Q: The target is a Nudix hydrolase domain-containing protein from the Terrabacteria group, possibly one domain of a longer chain, and the binder is a 71-residue minibinder. What does such a target do, and where does the binder sit?
Target sequence: MTKIRPLALGVICRGDDLLVFEGRDHAKGETYHRPLGGGIEFGETAAEALHREFQEELAAELTSVEQIAVLENVFTFEGRPGHEIVFLFTADLIDKAFYERDEVGVVLDDGARVHWLPMADVASGKAILYPDGLADLLAARD
Starting binder sequence: LKKKRENRTDKERAELINKAYDYLENYDEDYVAGLTAEELYELLAAHYGDKGIEFDEDAIKIILKVYRGER

Co-folded model of the target and the binder:
Amino acid sequence: MTKIRPLALGVICRGDDLLVFEGRDHAKGETYHRPLGGGIEFGETAAEALHREFQEELAAELTSVEQIAVLENVFTFEGRPGHEIVFLFTADLIDKAFYERDEVGVVLDDGARVHWLPMADVASGKAILYPDGLADLLAARD
Amino acid sequence: LKKKRENRTDKERAELINKAYDYLENYDEDYVAGLTAEELYELLAAHYGDKGIEFDEDAIKIILKVYRGER
């Protein structure tokens, strides 16, 4: 892939836990985690994309949406280069039932596990959190 | 909640996906990114079917994510 992709990601916190999906990179032999969200489509703002992606992926409505950063993410995934411009938001889920269980669900279109990831596991190196720099950014804002 | 049967290694999965990359280099990246899962499966099957190589649904999804720049 040789295109730069605009992306909207939503940081949803439950205390010291972060809402993530779990993914696999077979070329690296690693399990990784990332906030939910997705590509910004032609004609929508980053915030509009965030709302749409949470509805598509989790059937979830958002409130308190606030843009907190723009990150540049240059990476490899499945042995191929990737390049994203990430519009990063904080937000809350309107349906509080999501906060009441550790296993939140699956991403509706691909089945990826959605759960609350303890940020202590990221800090210790036990869990991998993407995009790179996100954990440091969130720690600096505390 | 789909479980892997026979537990392919990460290396075996990566090698399968790399075979798709090798063939798909013959196509415009935007053309590949625009294919449906069924269309990509059929494109790869037309080339690899007689070679005993088959791409399961999970592999097809990964390849499309890569060509679309998604993670």

A: Nudix hydrolases typically cleave nucleoside diphosphates linked to another group. The site combines strands and loops. It offers positive charge (R5, R24, R34, R80, K3, K28), negative charge (E78, E84, D109, D110), and aromatic surface (F21, Y32, F75, F77, Y130), with H26 and G29 close by. The binder is helical and meets it mainly through helices 1, 2 and 4 and its C-terminal end. Structures and binding effects here are all computed, not measured, and could be mistaken.

Q: Trial 1 makes two mutations in binder helix 1, D10Y and Y21D. What happens?

A: Predicted binding is sharply reduced, and the parent sequence stays as it is. In the parent, D10 forms a salt bridge with the target's R24 and touches H26 and G29, while Y21 hydrogen-bonds to the backbone of E78 and lies against R80. With both changed, the model finds no reliable placement. Tyrosine at 10 has no charge to offer R24, which may contribute, but the pair can't be separated.

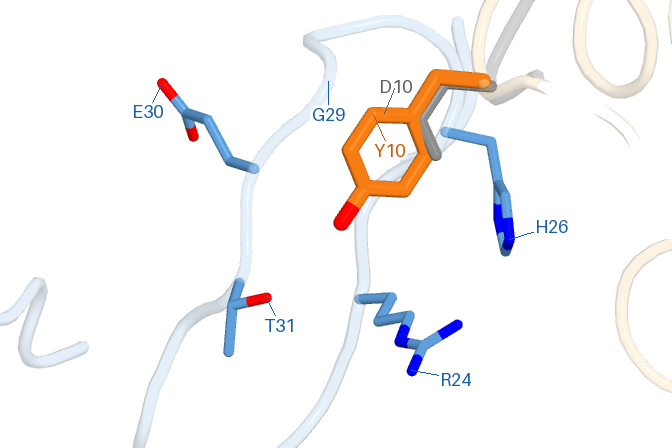
The binder's D10Y mutation, with the old side chain in gray, the new one in orange and target residues R24, H26, G29, E30 and T31 in blue. In every panel, a dashed line is a polar contact in that particular model; the text counts only contacts that most of the models share.

Q: Trial 2 is a single mutation in helix 1, A14S. Does it matter?

A: It is predicted to be advantageous, so S14 joins the parent sequence. Both alanine and serine rest against the target's H26. Serine adds a small polar group, which perhaps suits the polar histidine better, though no new hydrogen bond appears.

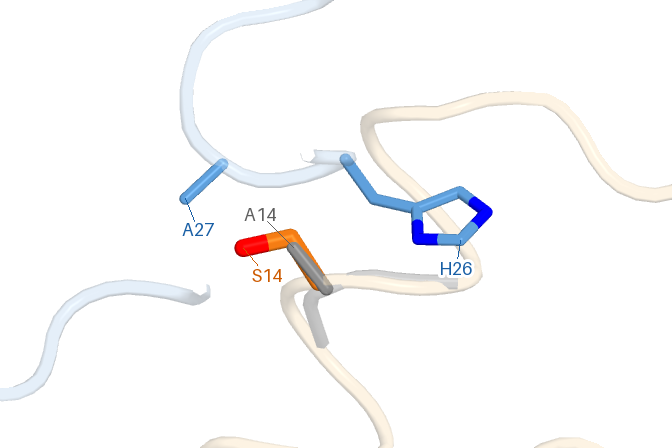
The binder's A14S mutation beside target residues H26 and A27.

Q: Trial 3 combines S14A, which reverses that step, with A45V in helix 3. And now?

A: Predicted binding is reduced, and the parent sequence keeps S14 and A45. A14 still touches H26, and position 45 has no steady target contact with either residue. Binder E25 even gains a salt bridge with the target's R80. Losing the serine's polar group fits the result of trial 2, but A45V may share the blame.

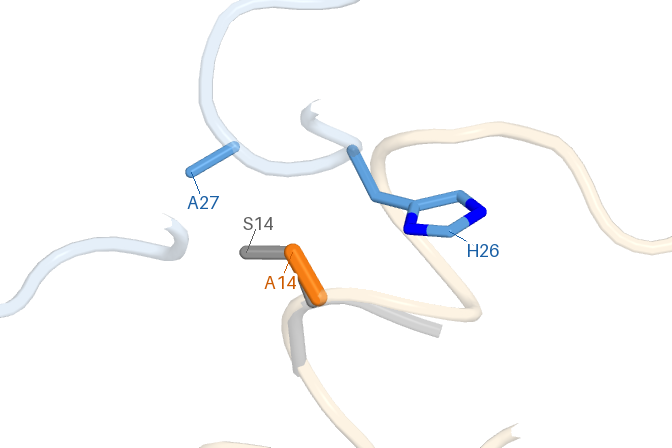
The binder's S14A mutation beside target residues H26 and A27.

Q: Trial 4 pairs D10N in helix 1 with Y67E in helix 4. How does it fare?

A: This pair is predicted to be strongly damaging and is not kept. D10 again starts with its salt bridge to R24, while Y67 only grazes the target's R80. The double mutant has no dependable modelled pose. Asparagine is close to aspartate in size but neutral, so the missing charge is a plausible factor, with Y67E unresolved.

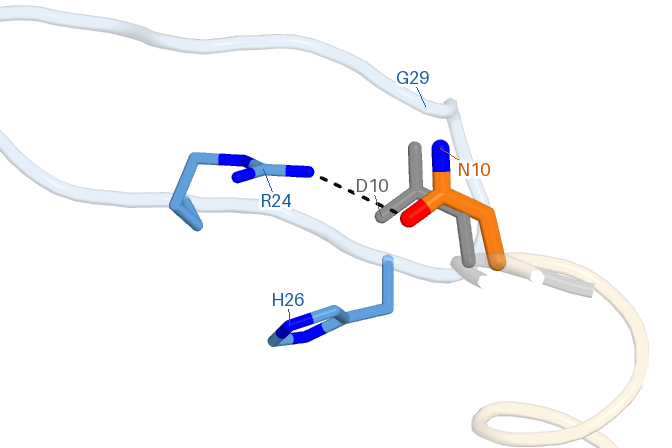
The binder's D10N mutation beside target residues R24, H26 and G29.

Q: Trial 5 tries Y21F in helix 1 and E29K in helix 2. What is the effect?

A: Predicted binding is reduced, and the parent sequence is unchanged. The binder moves to a different pose. F21 no longer bonds to the backbone of E78 and lies against the target's R101, E103, V104 and G105. E29, which contacts M1, T2 and R80 in the parent, becomes a lysine paired with E103 but near the like-charged R113. Phenylalanine lacks tyrosine's hydroxyl and lysine reverses a charge; either could unsettle the original pose.

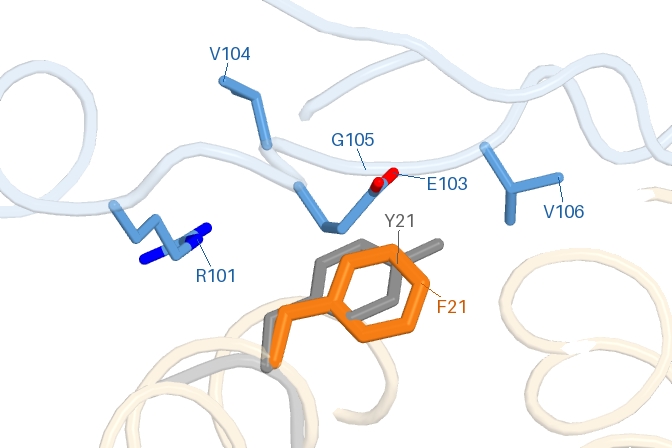
The binder's Y21F mutation, with the old binder laid onto the new pose, near target residues R101, E103, V104, G105 and V106.

Q: Trial 6 uses R13K and Y21N, both in helix 1. Is the site more forgiving here?

A: No, predicted binding is reduced and neither mutation is carried forward. K13 keeps the contact R13 has with the target's H26. N21 still touches R80 but loses the hydrogen bond to the backbone of E78. Asparagine is polar but smaller than tyrosine, and may not replace it; R13K could also contribute.

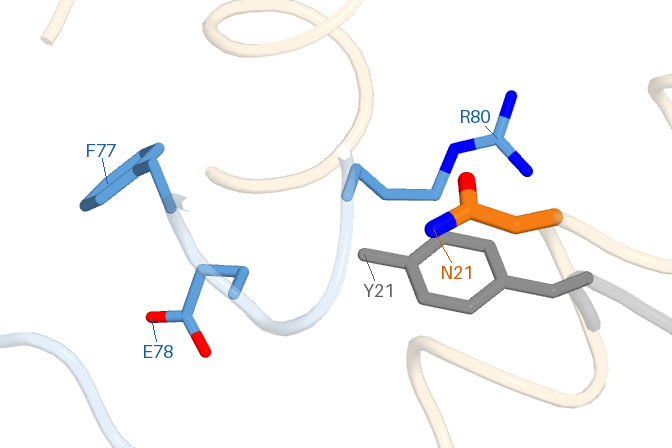
The binder's Y21N mutation beside target residues F77, E78 and R80.

Q: Trial 7 changes two helix 1 neighbours of H26 together, D10Q and R13D. What follows?

A: The pair is predicted to be severely damaging, so the parent sequence stands. D10 loses its charge and R13 has its charge reversed, and the model can't place the binder with confidence. Neutral glutamine can't form D10's salt bridge with R24, a likely part of the problem, but R13D is not tested alone.

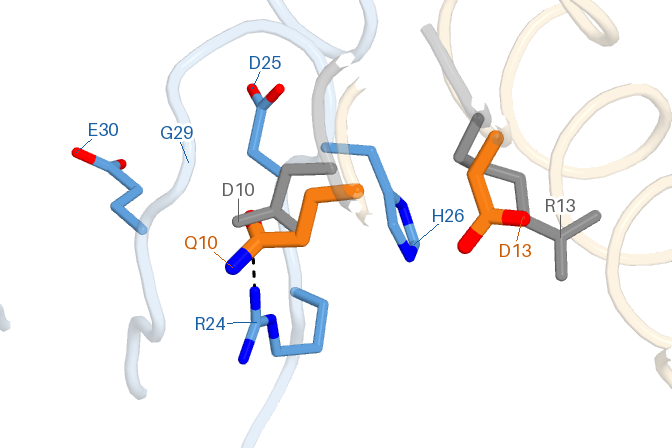
The binder's D10Q and R13D mutations beside target residues R24, D25, H26, G29 and E30.

Q: Trial 8 moves to the other end of the binder, with I62F in helix 4 and R71L at the C-terminus. What changes?

A: Predicted binding drops by a large margin, and both mutations are dropped. I62 starts against the target's E78, and R71 lies across Y32, F75, F77 and Y130. The mutant has no trustworthy pose. Phenylalanine is bulkier and leucine removes a charge, but the prediction doesn't show which matters.

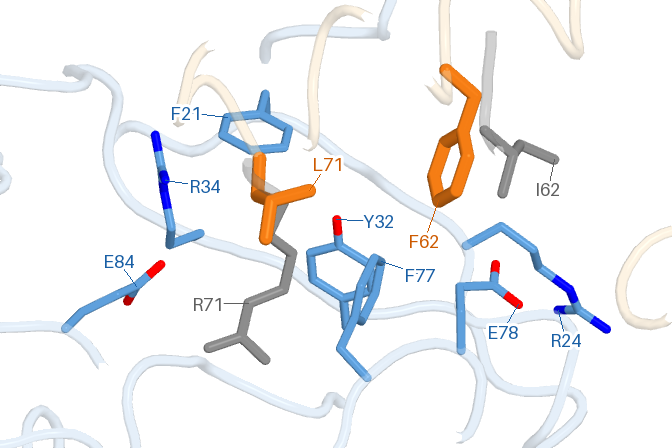
The binder's R71L and I62F mutations beside target residues F21, R24, Y32, R34, F77, E78 and E84.

Q: Trial 9 makes D58E and I62T, both in helix 4. Where does that lead?

A: Predicted binding is improved, and both enter the parent sequence. E58 now reaches the target's H26, which D58 doesn't steadily contact, perhaps because glutamate is longer. T62 keeps I62's contact with E78. Elsewhere, K61 bonds to the backbone of D110, and R71's own backbone bonds to R34. The gain belongs to the pair.

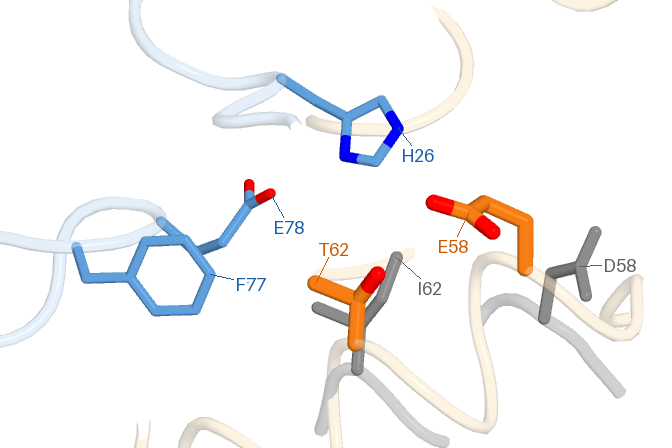
The binder's I62T and D58E mutations beside target residues H26, F77 and E78.

Q: Trial 10 is K61R alone, in helix 4. Does the swap register?

A: Predicted binding is unchanged, and the parent sequence keeps K61. R61 gives up the bond to the backbone of D110 and makes only slight contact with D109. Meanwhile E58 gains a hydrogen bond to H26 and E29 loses its salt bridge with R80. Both residues are positive beside an acidic loop, which may be why the swap is tolerated.

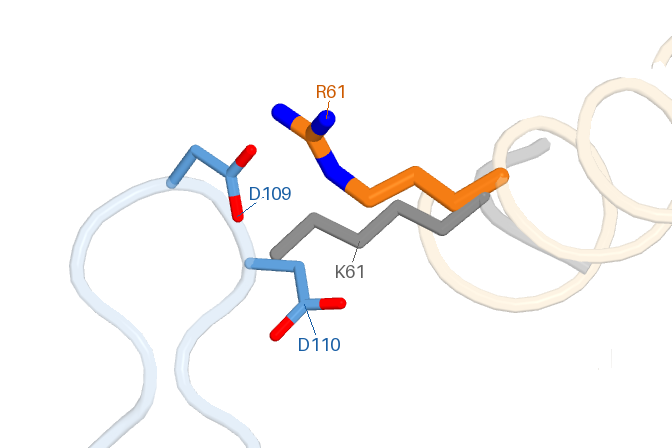
The binder's K61R mutation beside target residues D109 and D110.

Q: Trial 11 returns to helix 1 with D10W on its own. What does it show?

A: It is predicted to be highly damaging, so D10 stays. W10 still touches the target's R24, H26 and G29, but the salt bridge is gone, the pose shifts, and E58 and K61 lose their contacts. With no second mutation to blame, the likely lesson is that touching R24 doesn't replace a negative charge.

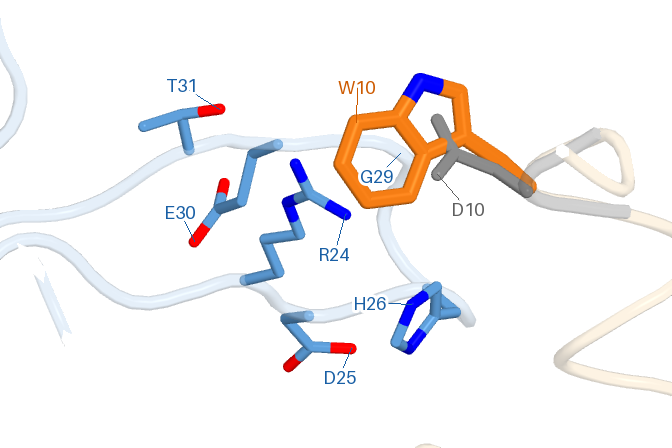
The binder's D10W mutation beside target residues R24, D25, H26, G29, E30 and T31.

Q: Trial 12 is L16K, also in helix 1. What about a position away from the target?

A: Predicted binding is reduced, and L16 is retained. Neither residue has a steady target contact. E29 gains a hydrogen bond to T2 while E58 loses H26, which doesn't clearly explain the drop. Lysine's charge may suit the binder's own fold less well than leucine, but that is a guess.

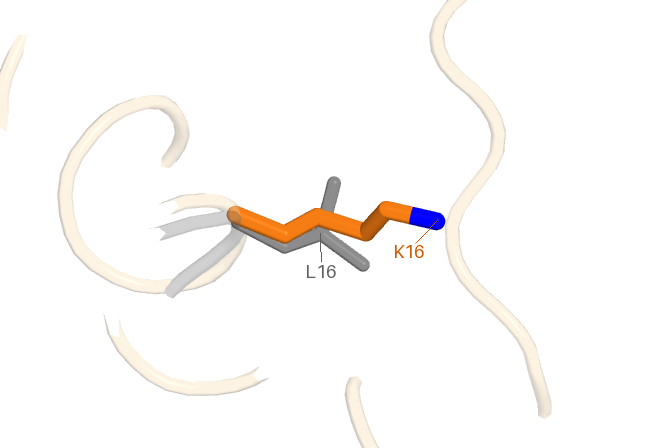
The binder's L16K mutation, with no target residue close enough to be drawn.

Q: Trial 13 joins S14K in helix 1 with R71Q at the C-terminus. How do they do?

A: Together they are tolerated: predicted binding is unchanged, and the parent sequence keeps S14 and R71. K14 shifts from H26 to A27. Q71 keeps R71's aromatic neighbours and hydrogen-bonds to R34, but salt bridges from E29 to R80 and K65 to D110 disappear, as does E58's contact with H26. Glutamine is polar and fairly long, which may let it stand in for arginine.

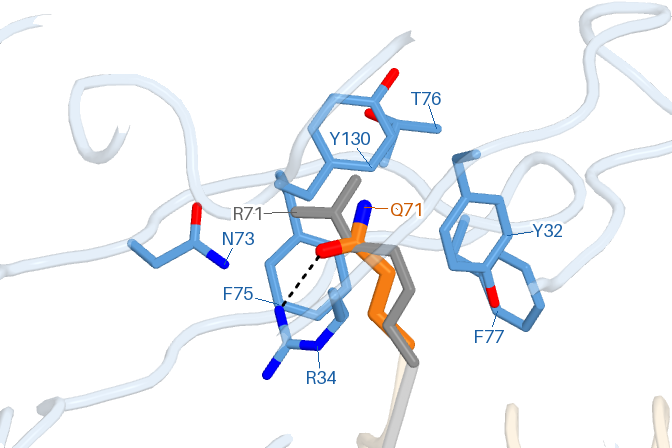
The binder's R71Q mutation beside target residues Y32, R34, N73, F75, T76, F77 and Y130.

Q: Trial 14 cuts two side chains back, with E29G in helix 2 and R71A at the C-terminus. What is the result?

A: Predicted binding is greatly reduced, and neither mutation is kept. G29 loses the salt bridge with R80, and A71's side chain touches only F77 of the four aromatic residues. The pose shifts: Y21 loses its bond to the backbone of E78 and V66 leaves E78 and R80, despite new contacts from S14, I17 and N18. Small side chains probably leave too little contact here, though the two effects are mixed.

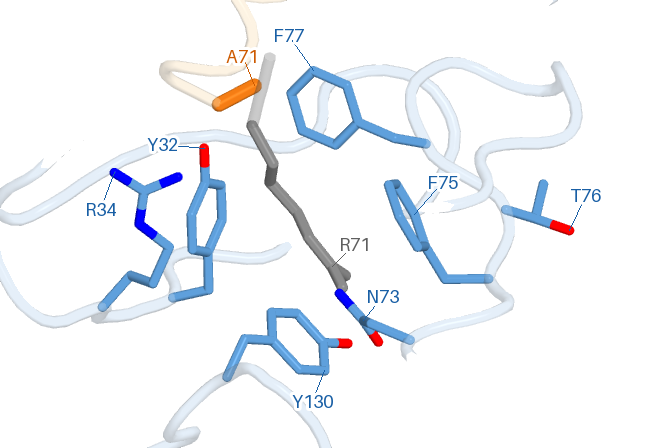
The binder's R71A mutation beside target residues Y32, R34, N73, F75, T76, F77 and Y130.

Q: Trial 15 makes four mutations: N18F and Y23I in helix 1, K61R and Y67Q in helix 4. What is the combined effect?

A: The set is predicted to be advantageous, and all four join the parent sequence. F18 now lies against the target's E78 and G79, where N18 has no steady contact. R61 bonds to the backbone of D109 and touches D110. I23 makes no steady contact, and Q67 loses Y67's faint one. Some older contacts also go, including E29 with R80. The larger F18 may help, but the credit can't be divided; K61R alone changes nothing in trial 10.

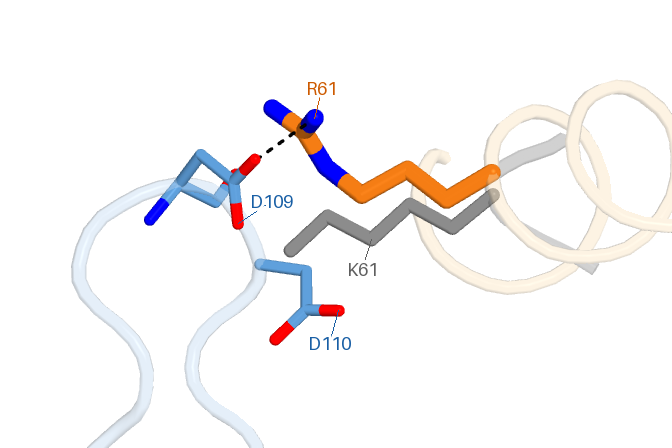
The binder's K61R mutation beside target residues D109 and D110.

Q: Trial 16 pairs E25D in helix 1 with A59L in helix 4. Does the parent sequence change?

A: Yes, predicted binding is improved and both mutations are carried forward. D25 forms a salt bridge with the target's R80, which E25 lacks in this parent, and I17 now touches E78. L59, like A59, has no steady target contact. Opposite charges meeting at R80 may explain part of the gain, but A59L isn't ruled out.

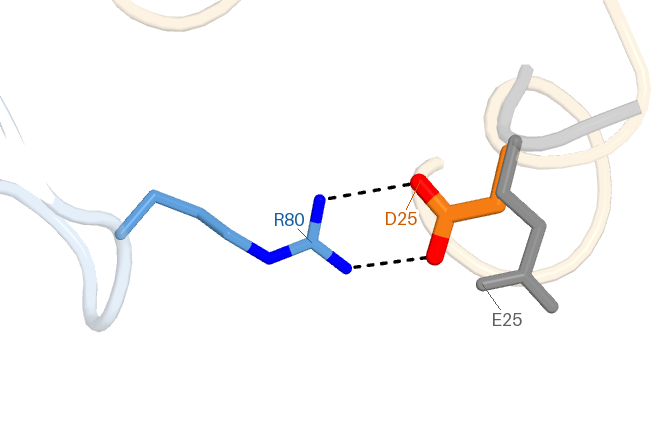
The binder's E25D mutation beside target residue R80.

Q: Trial 17 combines S14A and F18L, both in helix 1. What happens?

A: Predicted binding is sharply reduced, and the parent sequence remains that of trial 16. S14 starts against H26, while F18 is only lightly in contact with E78 and G79. The variant has no confident placement. Both replacements lose something, serine's polar group and phenylalanine's aromatic ring, but such modest contacts don't explain so large a fall.

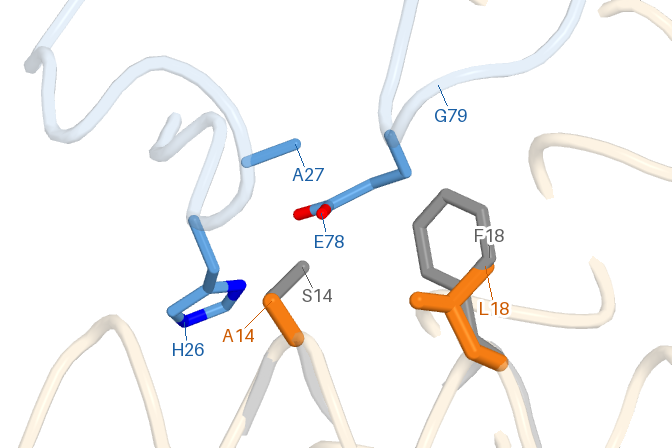
The binder's F18L and S14A mutations, with the variant laid onto the earlier design's pose, near target residues H26, A27, E78 and G79.

Q: Which sequence is the overall best, then?

A: It is the parent sequence from trial 16, with predicted binding far better than the start's. It carries A14S, N18F, Y23I, E25D, D58E, A59L, K61R, I62T and Y67Q.
Final binder sequence: LKKKRENRTDKERSELIFKAYDILDNYDEDYVAGLTAEELYELLAAHYGDKGIEFDEELIRTILKVQRGER

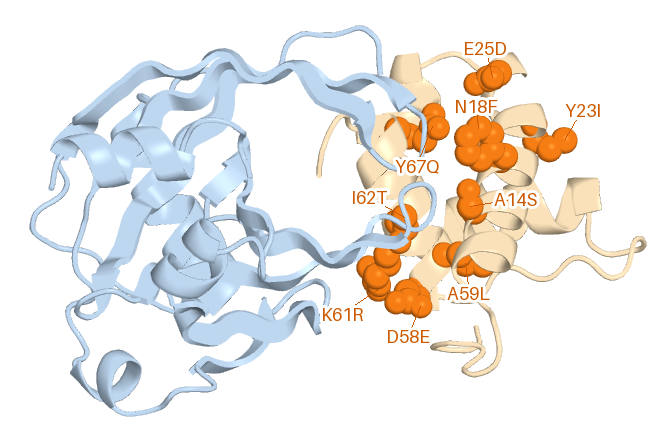
The whole final complex, with the target in pale blue, the binder in pale orange and the side chains that differ from the start as orange spheres.

Q: What does this target want from a binder?

A: The predictions favor a negative side chain at position 10, facing R24. Tryptophan alone is strongly damaging there, and tyrosine, asparagine and glutamine all appear in damaging pairs. Tyrosine is favored at 21, where it bonds to the backbone of E78; aspartate, phenylalanine and asparagine each accompany a loss. Serine suits position 14 beside H26, with alanine less favored.

Other preferences are less certain because mutations came together. Aspartate at 25 can pair with R80, and threonine at 62 fits beside F77 and E78. Position 71 seems to want a long polar side chain, arginine or glutamine, across the aromatic patch, rather than leucine or alanine. Position 61 accepts lysine or arginine near D109 and D110. At 29, glutamate is safer than lysine or glycine.

D30 with K3, K65 with D110, V66 against F77, E78 and R80, and E70 against R5 all feature in the final interface but are never mutated, so keeping them is the cautious choice. What to avoid is losing the charge at 10, trimming 71, and placing lysine at 16, even though that residue doesn't touch the target.